Side-chain swaps in a nanobody against a methyltransferase

The surface this nanobody covers is a largely nonpolar patch of helices and loops on a SAM-dependent methyltransferase from Actinomycetes. All structures and binding outcomes here are predictions, and none comes from an experiment. Residues are numbered sequentially along each chain, not by an antibody scheme.

Target: MRIFARGTQFLDCGSGLPTAENVHQVAQRVNPESKVGYVDNDPVITARGRTLLEENELNRYVEGDIFNPRSILDNETVRTHLDWHQPIALSQVATLHHHKGERSAPAEVMREYIDALPRGSYVIISHLLDPESEDTAVMRELEEAVARGSLGGATWRTRTEIEELFDGLEMVEPGITELVRWWPDGPQLKPLTVAHRIIAGEIGRKL

Starting nanobody: EVQLVESGGGLVQAGGSLRLSCVASGIGFELLAMAWYRQPPGNERDWVATILLSLKEYADSVKGRFTVSRDNAKNTLYLQMNSLEPEDTATYYCWDMLRAIWGQGTLVTVSS

Predicted starting complex, target first:
């Protein structure tokens, strides 16, 4: 399912520098009036993002800490650029597994976002997955290596822990599954590799 | 968001070698889970190789001839292609497995 066909307002948490095809370019091709808020906590990225991504009045780039929802939800630009009485698609793509702190904290972070979202909103997450299978041993070795390396830490989470990120939401089919399965027009993957099996994607809907 | 740009493609004789590069950009960017795919002319995109830290996986058709590697200091993913065959002719794409982002592709043509 393509989330861009279902939404007209997007909040992309943890935005980096612009790419060849950004969230607003995809969303606005499907629905030309789609509004996009990009969020990053680095003021240099935010300043450059404004120059590169605010190419029209539908896009705004905002400085905020995605792990501190109040810094975003209470931001004046976020509150005025998006209509918080209409559905919003909030994304946390490849972000939450980098949270440094309590293992349960990302679920608490997401509860704050979910509580603030209007009825009919969507939450999109990609996350590192503990497959709870023979592949877990390889996954653990990778987790240890990330913790010691220059890439900083990252946490693989079980299916149950990822479900907790969506507490109170209705899961959109196919539910929590390998990220690659969410893009039918993406890579043709037969067979799935170990690396594919330890990365998940999921979408939740607020009723 | 992450931007991926492939380079290093070109025309090469069968039995030759090429090294493809995929440069990733973005402050705070990381190349945690990456893959190479290829799309032969008139065909579907096929998986070639996957790299996640020390975990490297290859399609049977390229195993022993291709090597995937990464230089984190340069935010660059590499695909070393040796013993090239005409069947290796394709547009090669890098893919960020965590963000579901494609590069723009680089064309490799292997002549007999």
């Amino acid at each position: 399912m393509r989330i861009f066909a279902r939404g007209t307002q997007f909040l992309d948490c943890g935005s980096g520098l612009p790419t060849a095809e950004n969230v607003h370019q995809v969303a606005q091709r499907v629905n030309p009036e789609s509004k996009v808020g990009y969020v990053d906590n680095d003021p240099v990225i935010t300043a450059r993002g404004r120059t590169l991504l605010e190419e029209n009045e539908l896009n705004r780039y905002v400085e905020g800490d995605i792990f501190n929802p109040r810094s975003i939800l209470d931001n004046e630009t976020v509150r005025t650029h998006l209509d918080w009485h209409q559905p919003i698609a909030l994304s946390q793509v490849a972000t939450l597994h980098h949270h440094k702190g309590e293992r349960s904290a990302p679920a608490e972070v997401m509860r704050e976002y979910i509580d603030a979202l209007p009825r009919g909103s969507y939450v999109i997450i990609s996350h590192l997955l503990d497959p709870e299978s023979e592949d877990t041993a390889v996954m653990r070795e990778l987790e240890e290596a990330v913790a010691r390396g220059s890439l900083g830490g990252a946490t693989w989470r079980t299916r149950t822990e990822i479900e907790e990120l969506f507490d109170g939401l209705e899961m959109v089919e196919p539910g929590i599954t390998e990220l690659v399965r969410w893009w039918p027009d993406g890579p043709q993957l037969k067979p799935l590799t170990v690396a594919h099996r330890i990365i998940a994607g999921e979408i939740g809907r607020k009723l | 968001e992450v931007q991926l740009v492939e380079s290093g493609g070109g025309l090469v004789q069968a039995g030759g070698s090429l090294r493809l590069s995929c440069v990733a950009s973005g402050i705070g960017f990381e190349l945690l889970a990456m893959a190479w795919y290829r799309q032969p002319p008139g065909n579907e995109r096929d998986w070639v190789a996957t790299i996640l830290l020390s975990l490297k996986e290859y399609a049977d058709s390229v195993k022993g001839r291709f090597t995937v590697s990464r230089d984190n200091a340069k935010n660059t993913l590499y695909l070393q292609m040796n013993s090239l065959e005409p069947e290796d002719t394709a547009t090669y794409y890098c893919w960020d497995m965590l963000r579901a982002i494609w590069g723009q592709g680089t064309l490799v043509t292997v002549s007999s």

The binder's CDR2 lies against the target's Val138, Leu142 and Val146 and the stretch from Thr193 to Ile198, while CDR3 reaches Trp183, Pro187 and Ile199. Each step modifies the running best, initially this starting design.

The first step pairs Glu30→Asp in CDR1 with Ala33→Glu in the same loop, and the predicted interaction loses strength against the running best. The shorter Asp30 gives up the hydrogen bond to the target's His98. Glu33 presses a charged side chain against the target's nonpolar Ile199, which alanine only grazed. Either could be costly.

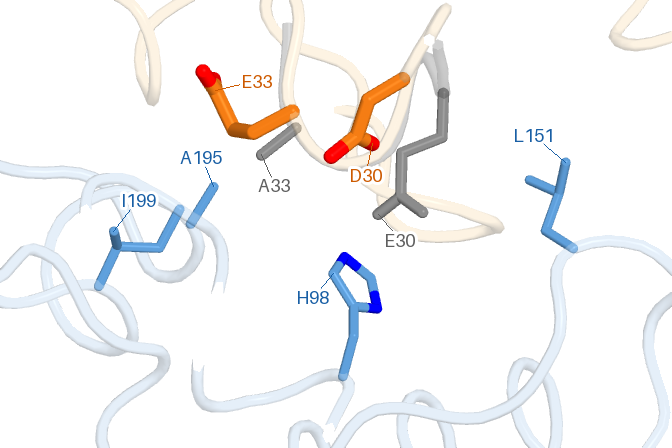
Glu30→Asp and Ala33→Glu near the target's His98 and Ile199, with old side chains gray, new ones orange and target residues blue. These views use one predicted model apiece and draw its polar contacts as dashes; the description keeps to bonds found in a majority of the models.

With Ala33→Glu alone, modelled binding underperforms the running best. The glutamate sits at the edge of the target's Ala195, His196 and Ile199, and the binder's Glu30 loses its bond to His98. A carboxylate probably pays for shedding water in these mostly nonpolar surroundings.

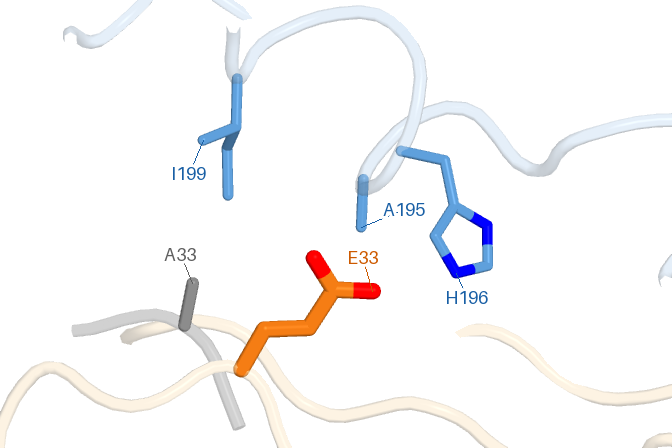
Ala33→Glu beside the target's Ala195, His196 and Ile199.

Predicted affinity following Leu53→Asn in CDR2 and Met97→Ser in CDR3 turns out about unchanged. Asn53 keeps the target's Leu142 but loses Val146. Met97 rested on the target's Ala195, His196 and Ile199, whereas serine only brushes Leu128 and Ile199. The binder adopts a different pose, so the tie says little about these polar residues in the original one.

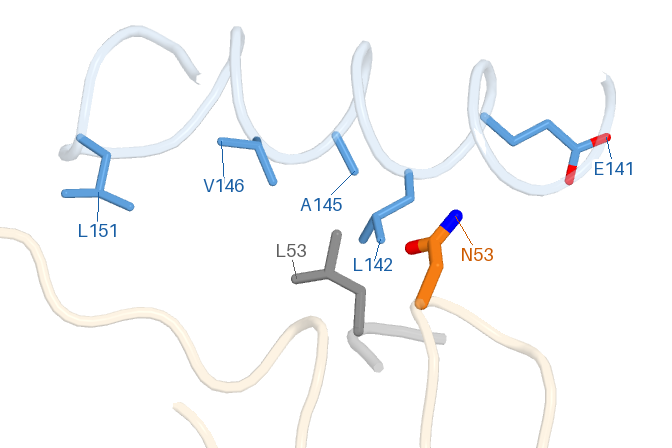
Leu53→Asn with the target's Leu142, Ala145 and Val146.

Should Ala33→Pro and Leu55→Phe be adopted, the target is expected to be held more weakly. The variant has no reliable placement. In CDR2, Leu55 nestled among the target's Val138, Leu142, Val194 and Ala195, where a ring may not fit, but proline could also distort the binder's backbone.

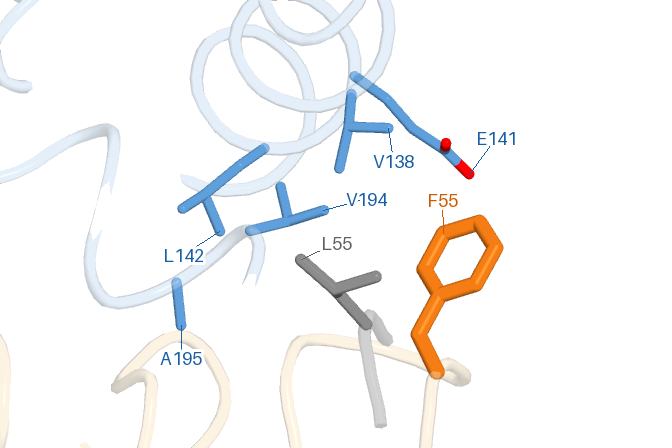
Leu55→Phe among the target's Val138, Leu142, Val194 and Ala195.

The computed interaction of the variant with Ser54→Ala in CDR2 and Arg99→Phe in CDR3 roughly keeps the strength of the running best. Position 54 skims the target's Leu142 either way. Phe99 trades arginine's faint contacts with the target's Val93, Ala94 and Leu179 for packing against Thr19, while the binder's Met97 slips off Ile199. Gains and losses may cancel.

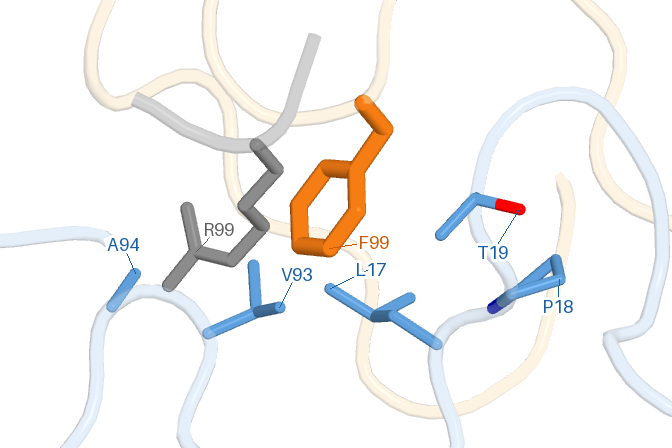
Arg99→Phe near the target's Thr19, Val93 and Ala94.

With Glu30→Asp alone, predicted binding parallels the running best. The hydrogen bond to the target's His98 disappears again, so it seems dispensable. That points to Glu33 as the liability in the first step.

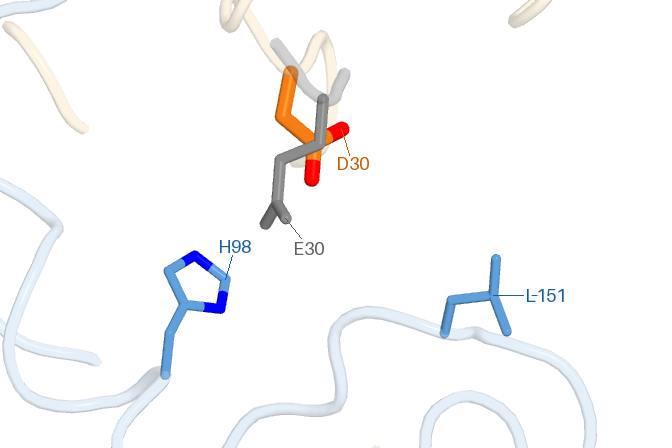
Glu30→Asp with the target's His98 and Leu151.

Modelled affinity following Gly26→Ala in CDR1 and Leu52→Glu in CDR2 turns out far lower. No dependable pose emerges. Gly26 had no lasting target contact, while Leu52 lay against the target's Leu142, Ala195 and Ile198. A charge in that hydrophobic cluster is the likelier cause, though the pair does not isolate it.

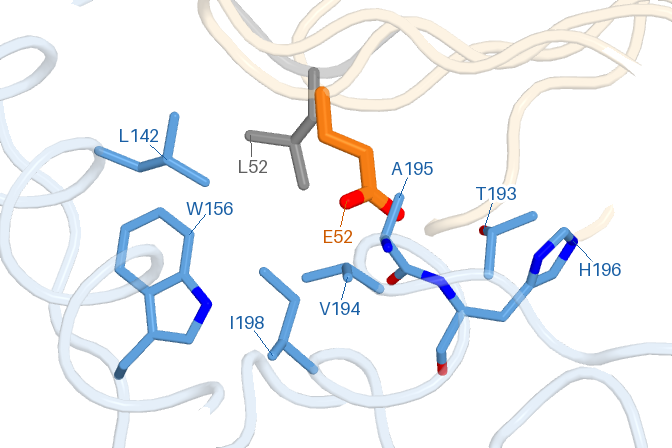
Leu52→Glu, overlaid on the earlier design's pose, with the target's Leu142, Ala195 and Ile198.

Should Gly28→Thr be adopted in CDR1, the target is predicted to be held about equally tightly. Threonine just reaches the target's Leu151, where glycine made no stable contact. The binder's Trp95 moves from the target's Pro187 to Val180, with no apparent net benefit.

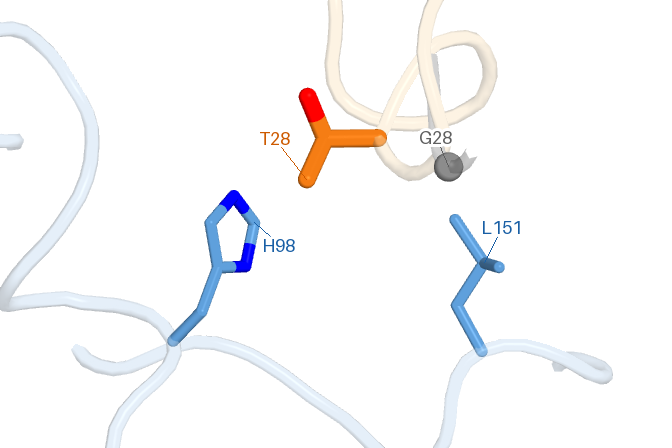
Gly28→Thr near the target's His98 and Leu151, with the old binder overlaid on the new pose.

The Gly26→Ser variant's predicted interaction stays near the strength of the running best. Neither residue engages the target consistently. The binder's Ile27, Glu30 and Leu32 lose their contacts, suggesting that CDR1 contributes little.

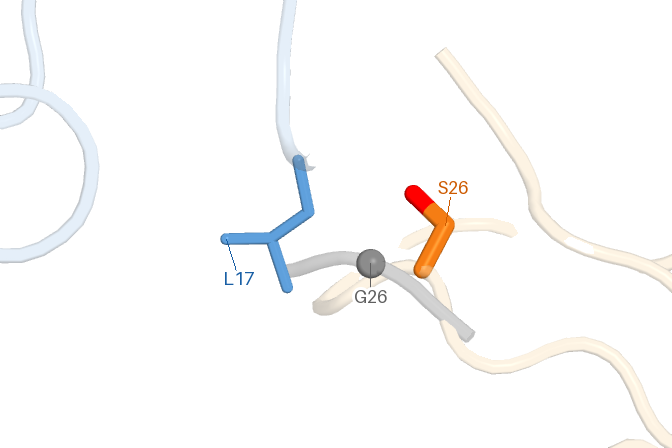
Gly26→Ser near the target's Leu17.

With Glu57→Val in CDR2 and Ala100→Phe in CDR3, computed binding underperforms the running best. The placement becomes uncertain. Glu57 hydrogen-bonded to the target's Thr193 and the backbone of Val194 and Ala195, which valine's side chain cannot do. Phenylalanine might also crowd the target's Trp183, where Ala100 rested.

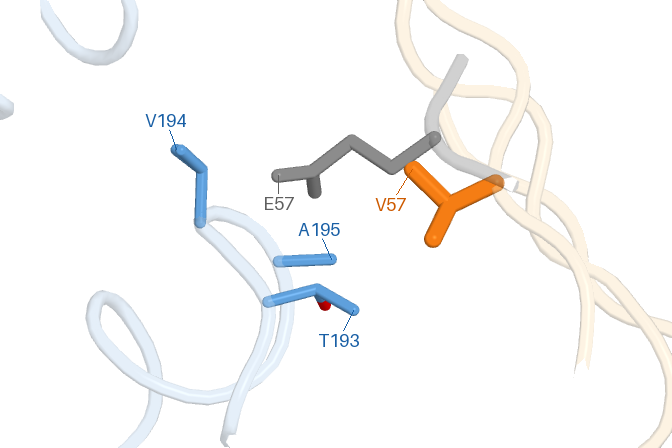
Glu57→Val beside the target's Thr193, Val194 and Ala195.

Predicted affinity following Glu57→Met and Met97→Val turns out far lower. Again the binder finds no trustworthy position. Methionine has glutamate's reach but lacks the carboxylate that suits exposed backbone amides at the start of a helix, and Val97 is shorter than the residue it replaces. Both variants lacking Glu57 do poorly, although each carries a second swap.

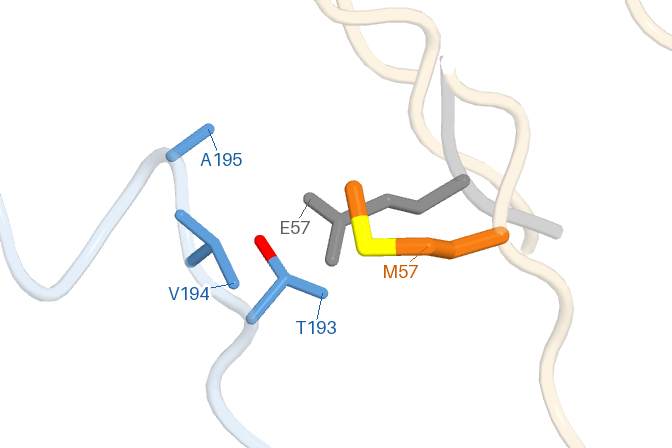
Glu57→Met beside the target's Thr193, Val194 and Ala195.

Should Gly26→Leu and Arg99→Lys be adopted, the target is expected to be held about as tightly. Leu26 grazes the target's Leu17, and Lys99 forms a hydrogen bond to the backbone of its Val93, while the binder's Glu30, Leu32 and Tyr37 lose contacts. Both swapped positions appear tolerant.

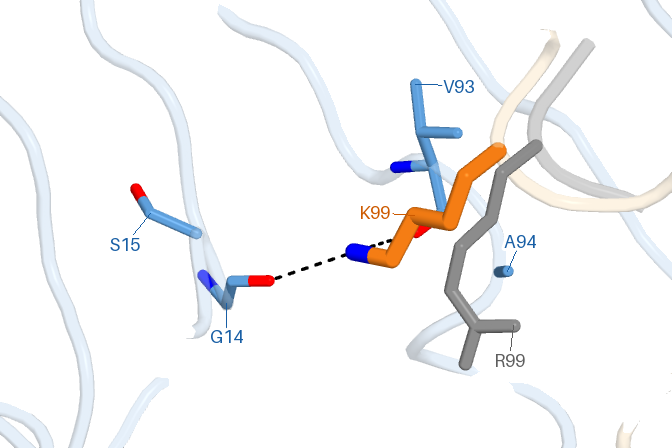
Arg99→Lys with the target's Gly14, Ser15, Val93 and Ala94.

With Trp95→His in CDR3, the modelled interaction gains strength over the running best. Tryptophan lay against the target's Pro187, but histidine has no persistent partner, and the binder's Tyr37, Leu98 and Trp102 lose contacts too. The contacts do not explain the gain, though a smaller ring may be easier to accommodate. His95 is carried forward in the new running best.

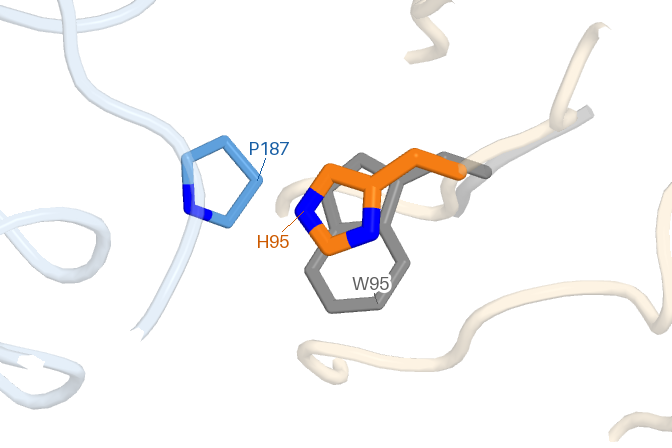
Trp95→His near the target's Pro187.

The Leu55→His variant's predicted binding falls far short of the running best. Histidine keeps the target's Val138 but loses Leu142, Val194 and Ala195. The binder's Glu57 also loses its hydrogen bonds to Thr193 and the Ala195 backbone. A flat, polar ring seems to fit this nonpolar site badly and unsettle its neighbor.

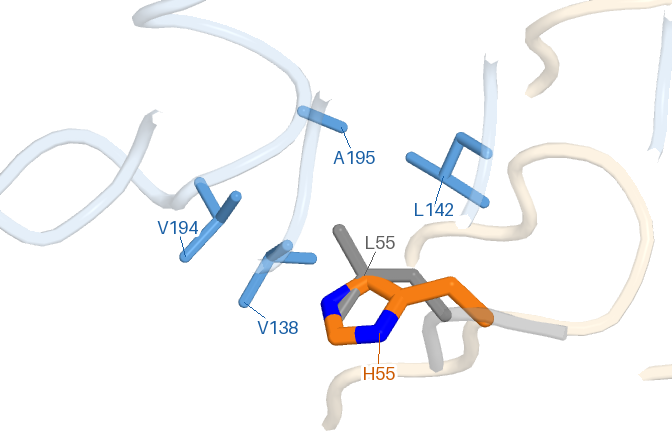
Leu55→His among the target's Val138, Leu142, Val194 and Ala195.

Computed affinity following Phe29→Tyr in CDR1 and His95→Trp turns out far lower. Position 29 stays clear of the target, the restored tryptophan only skims the target's Val180 and His196, and the binder's Glu1 and Gln3 leave Thr19. This agrees with a preference for His95, but Tyr29 may share the responsibility.

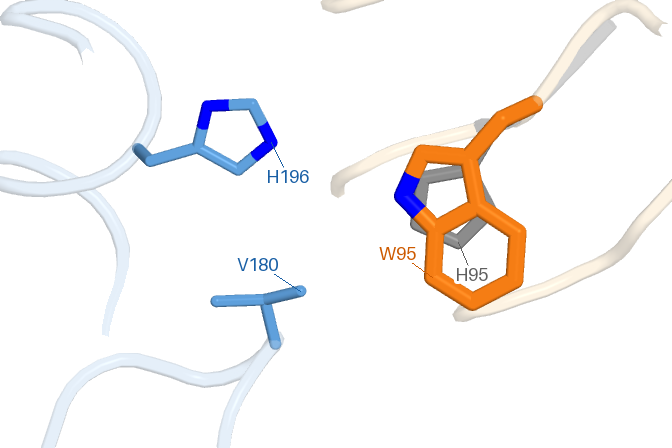
His95→Trp near the target's Val180 and His196.

Should Glu30→Leu and Leu55→Ile be adopted, the target is predicted to be held more weakly. Position 30 loses only a faint touch on the target's Leu151. Ile55 retains just a marginal contact with Val138, and the binder's Glu57 again loses its bonds to Thr193 and Ala195. Isoleucine is as hydrophobic as leucine but branches nearer the backbone, so shape probably matters here.

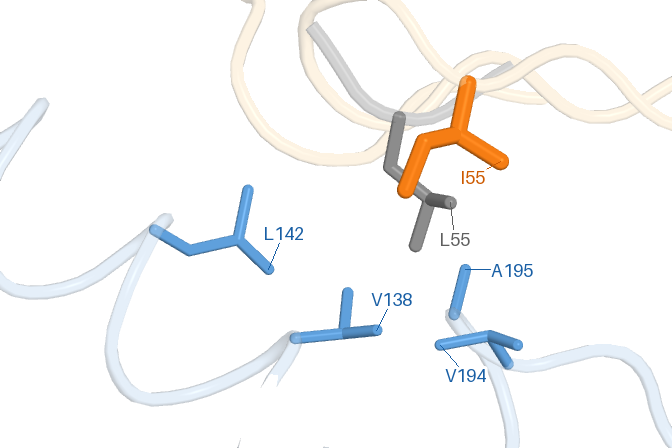
Leu55→Ile among the target's Val138, Leu142, Val194 and Ala195.

With Met97→Phe and Ala100→Gly, the predicted interaction gains strength over the running best. Phe97 keeps methionine's contacts with the target's Ala195, His196 and Ile199 and adds Val180, while Gly100 eases away from Trp183. The pose shifts: the binder's Tyr37 and His95 meet the target's Leu189, Trp47 meets Pro191, and Glu1 and Gln3 leave Thr19. The ring may fill this nonpolar site better and glycine may make room, but their effects cannot be separated. Both swaps are kept.

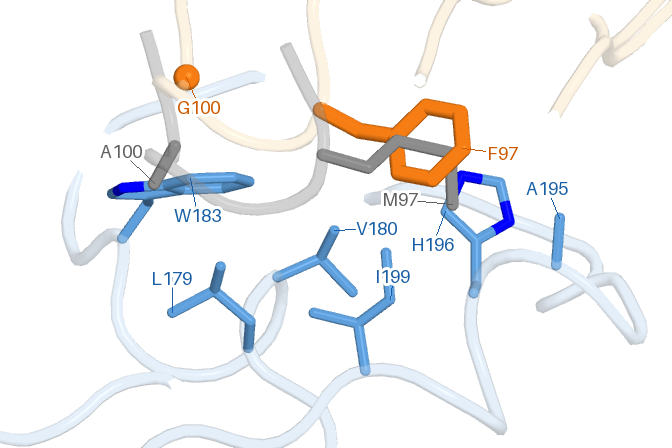
Met97→Phe and Ala100→Gly with the target's Val180, Trp183, Ala195, His196 and Ile199.

The best design overall carries Trp95→His, Met97→Phe and Ala100→Gly. Its predicted binding is far better than that of the start, with moderate confidence in the modelled interface.

Final nanobody: EVQLVESGGGLVQAGGSLRLSCVASGIGFELLAMAWYRQPPGNERDWVATILLSLKEYADSVKGRFTVSRDNAKNTLYLQMNSLEPEDTATYYCHDFLRGIWGQGTLVTVSS

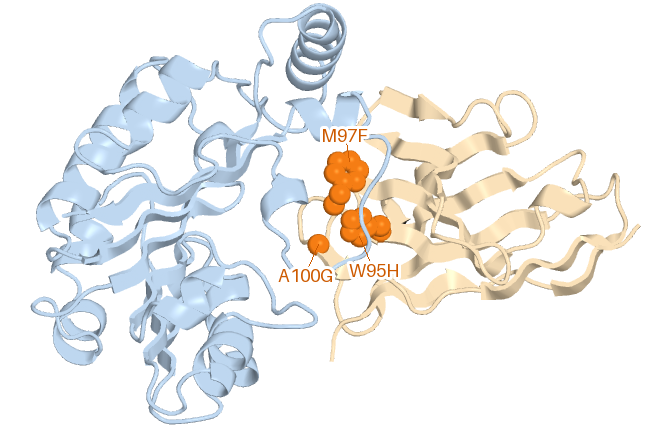
The final complex, with the target pale blue, the binder pale orange and side chains that differ from the start as orange spheres.

The predictions favor a binder anchored on the target's stretch from Thr193 to Ile199 and the nonpolar helix beside it. In CDR2, that means Leu52 against the target's Leu142, Ala195 and Ile198, a leucine specifically at 55 against Val138, Leu142, Val194 and Ala195, and a carboxylate at 57 for Thr193 and the adjoining backbone. In CDR3, they favor histidine over tryptophan at 95, and aromatic Phe97 together with small Gly100. The framework's Tyr37, Trp47 and Trp102 cover the target's loop from Pro187 to Thr193.

Binder positions 26, 28, 30, 54 and 99 look more permissive. The changes to avoid are an acid at 33, a ring or early branching at 55 and, on evidence from paired swaps only, a charge at 52 or a nonpolar residue at 57.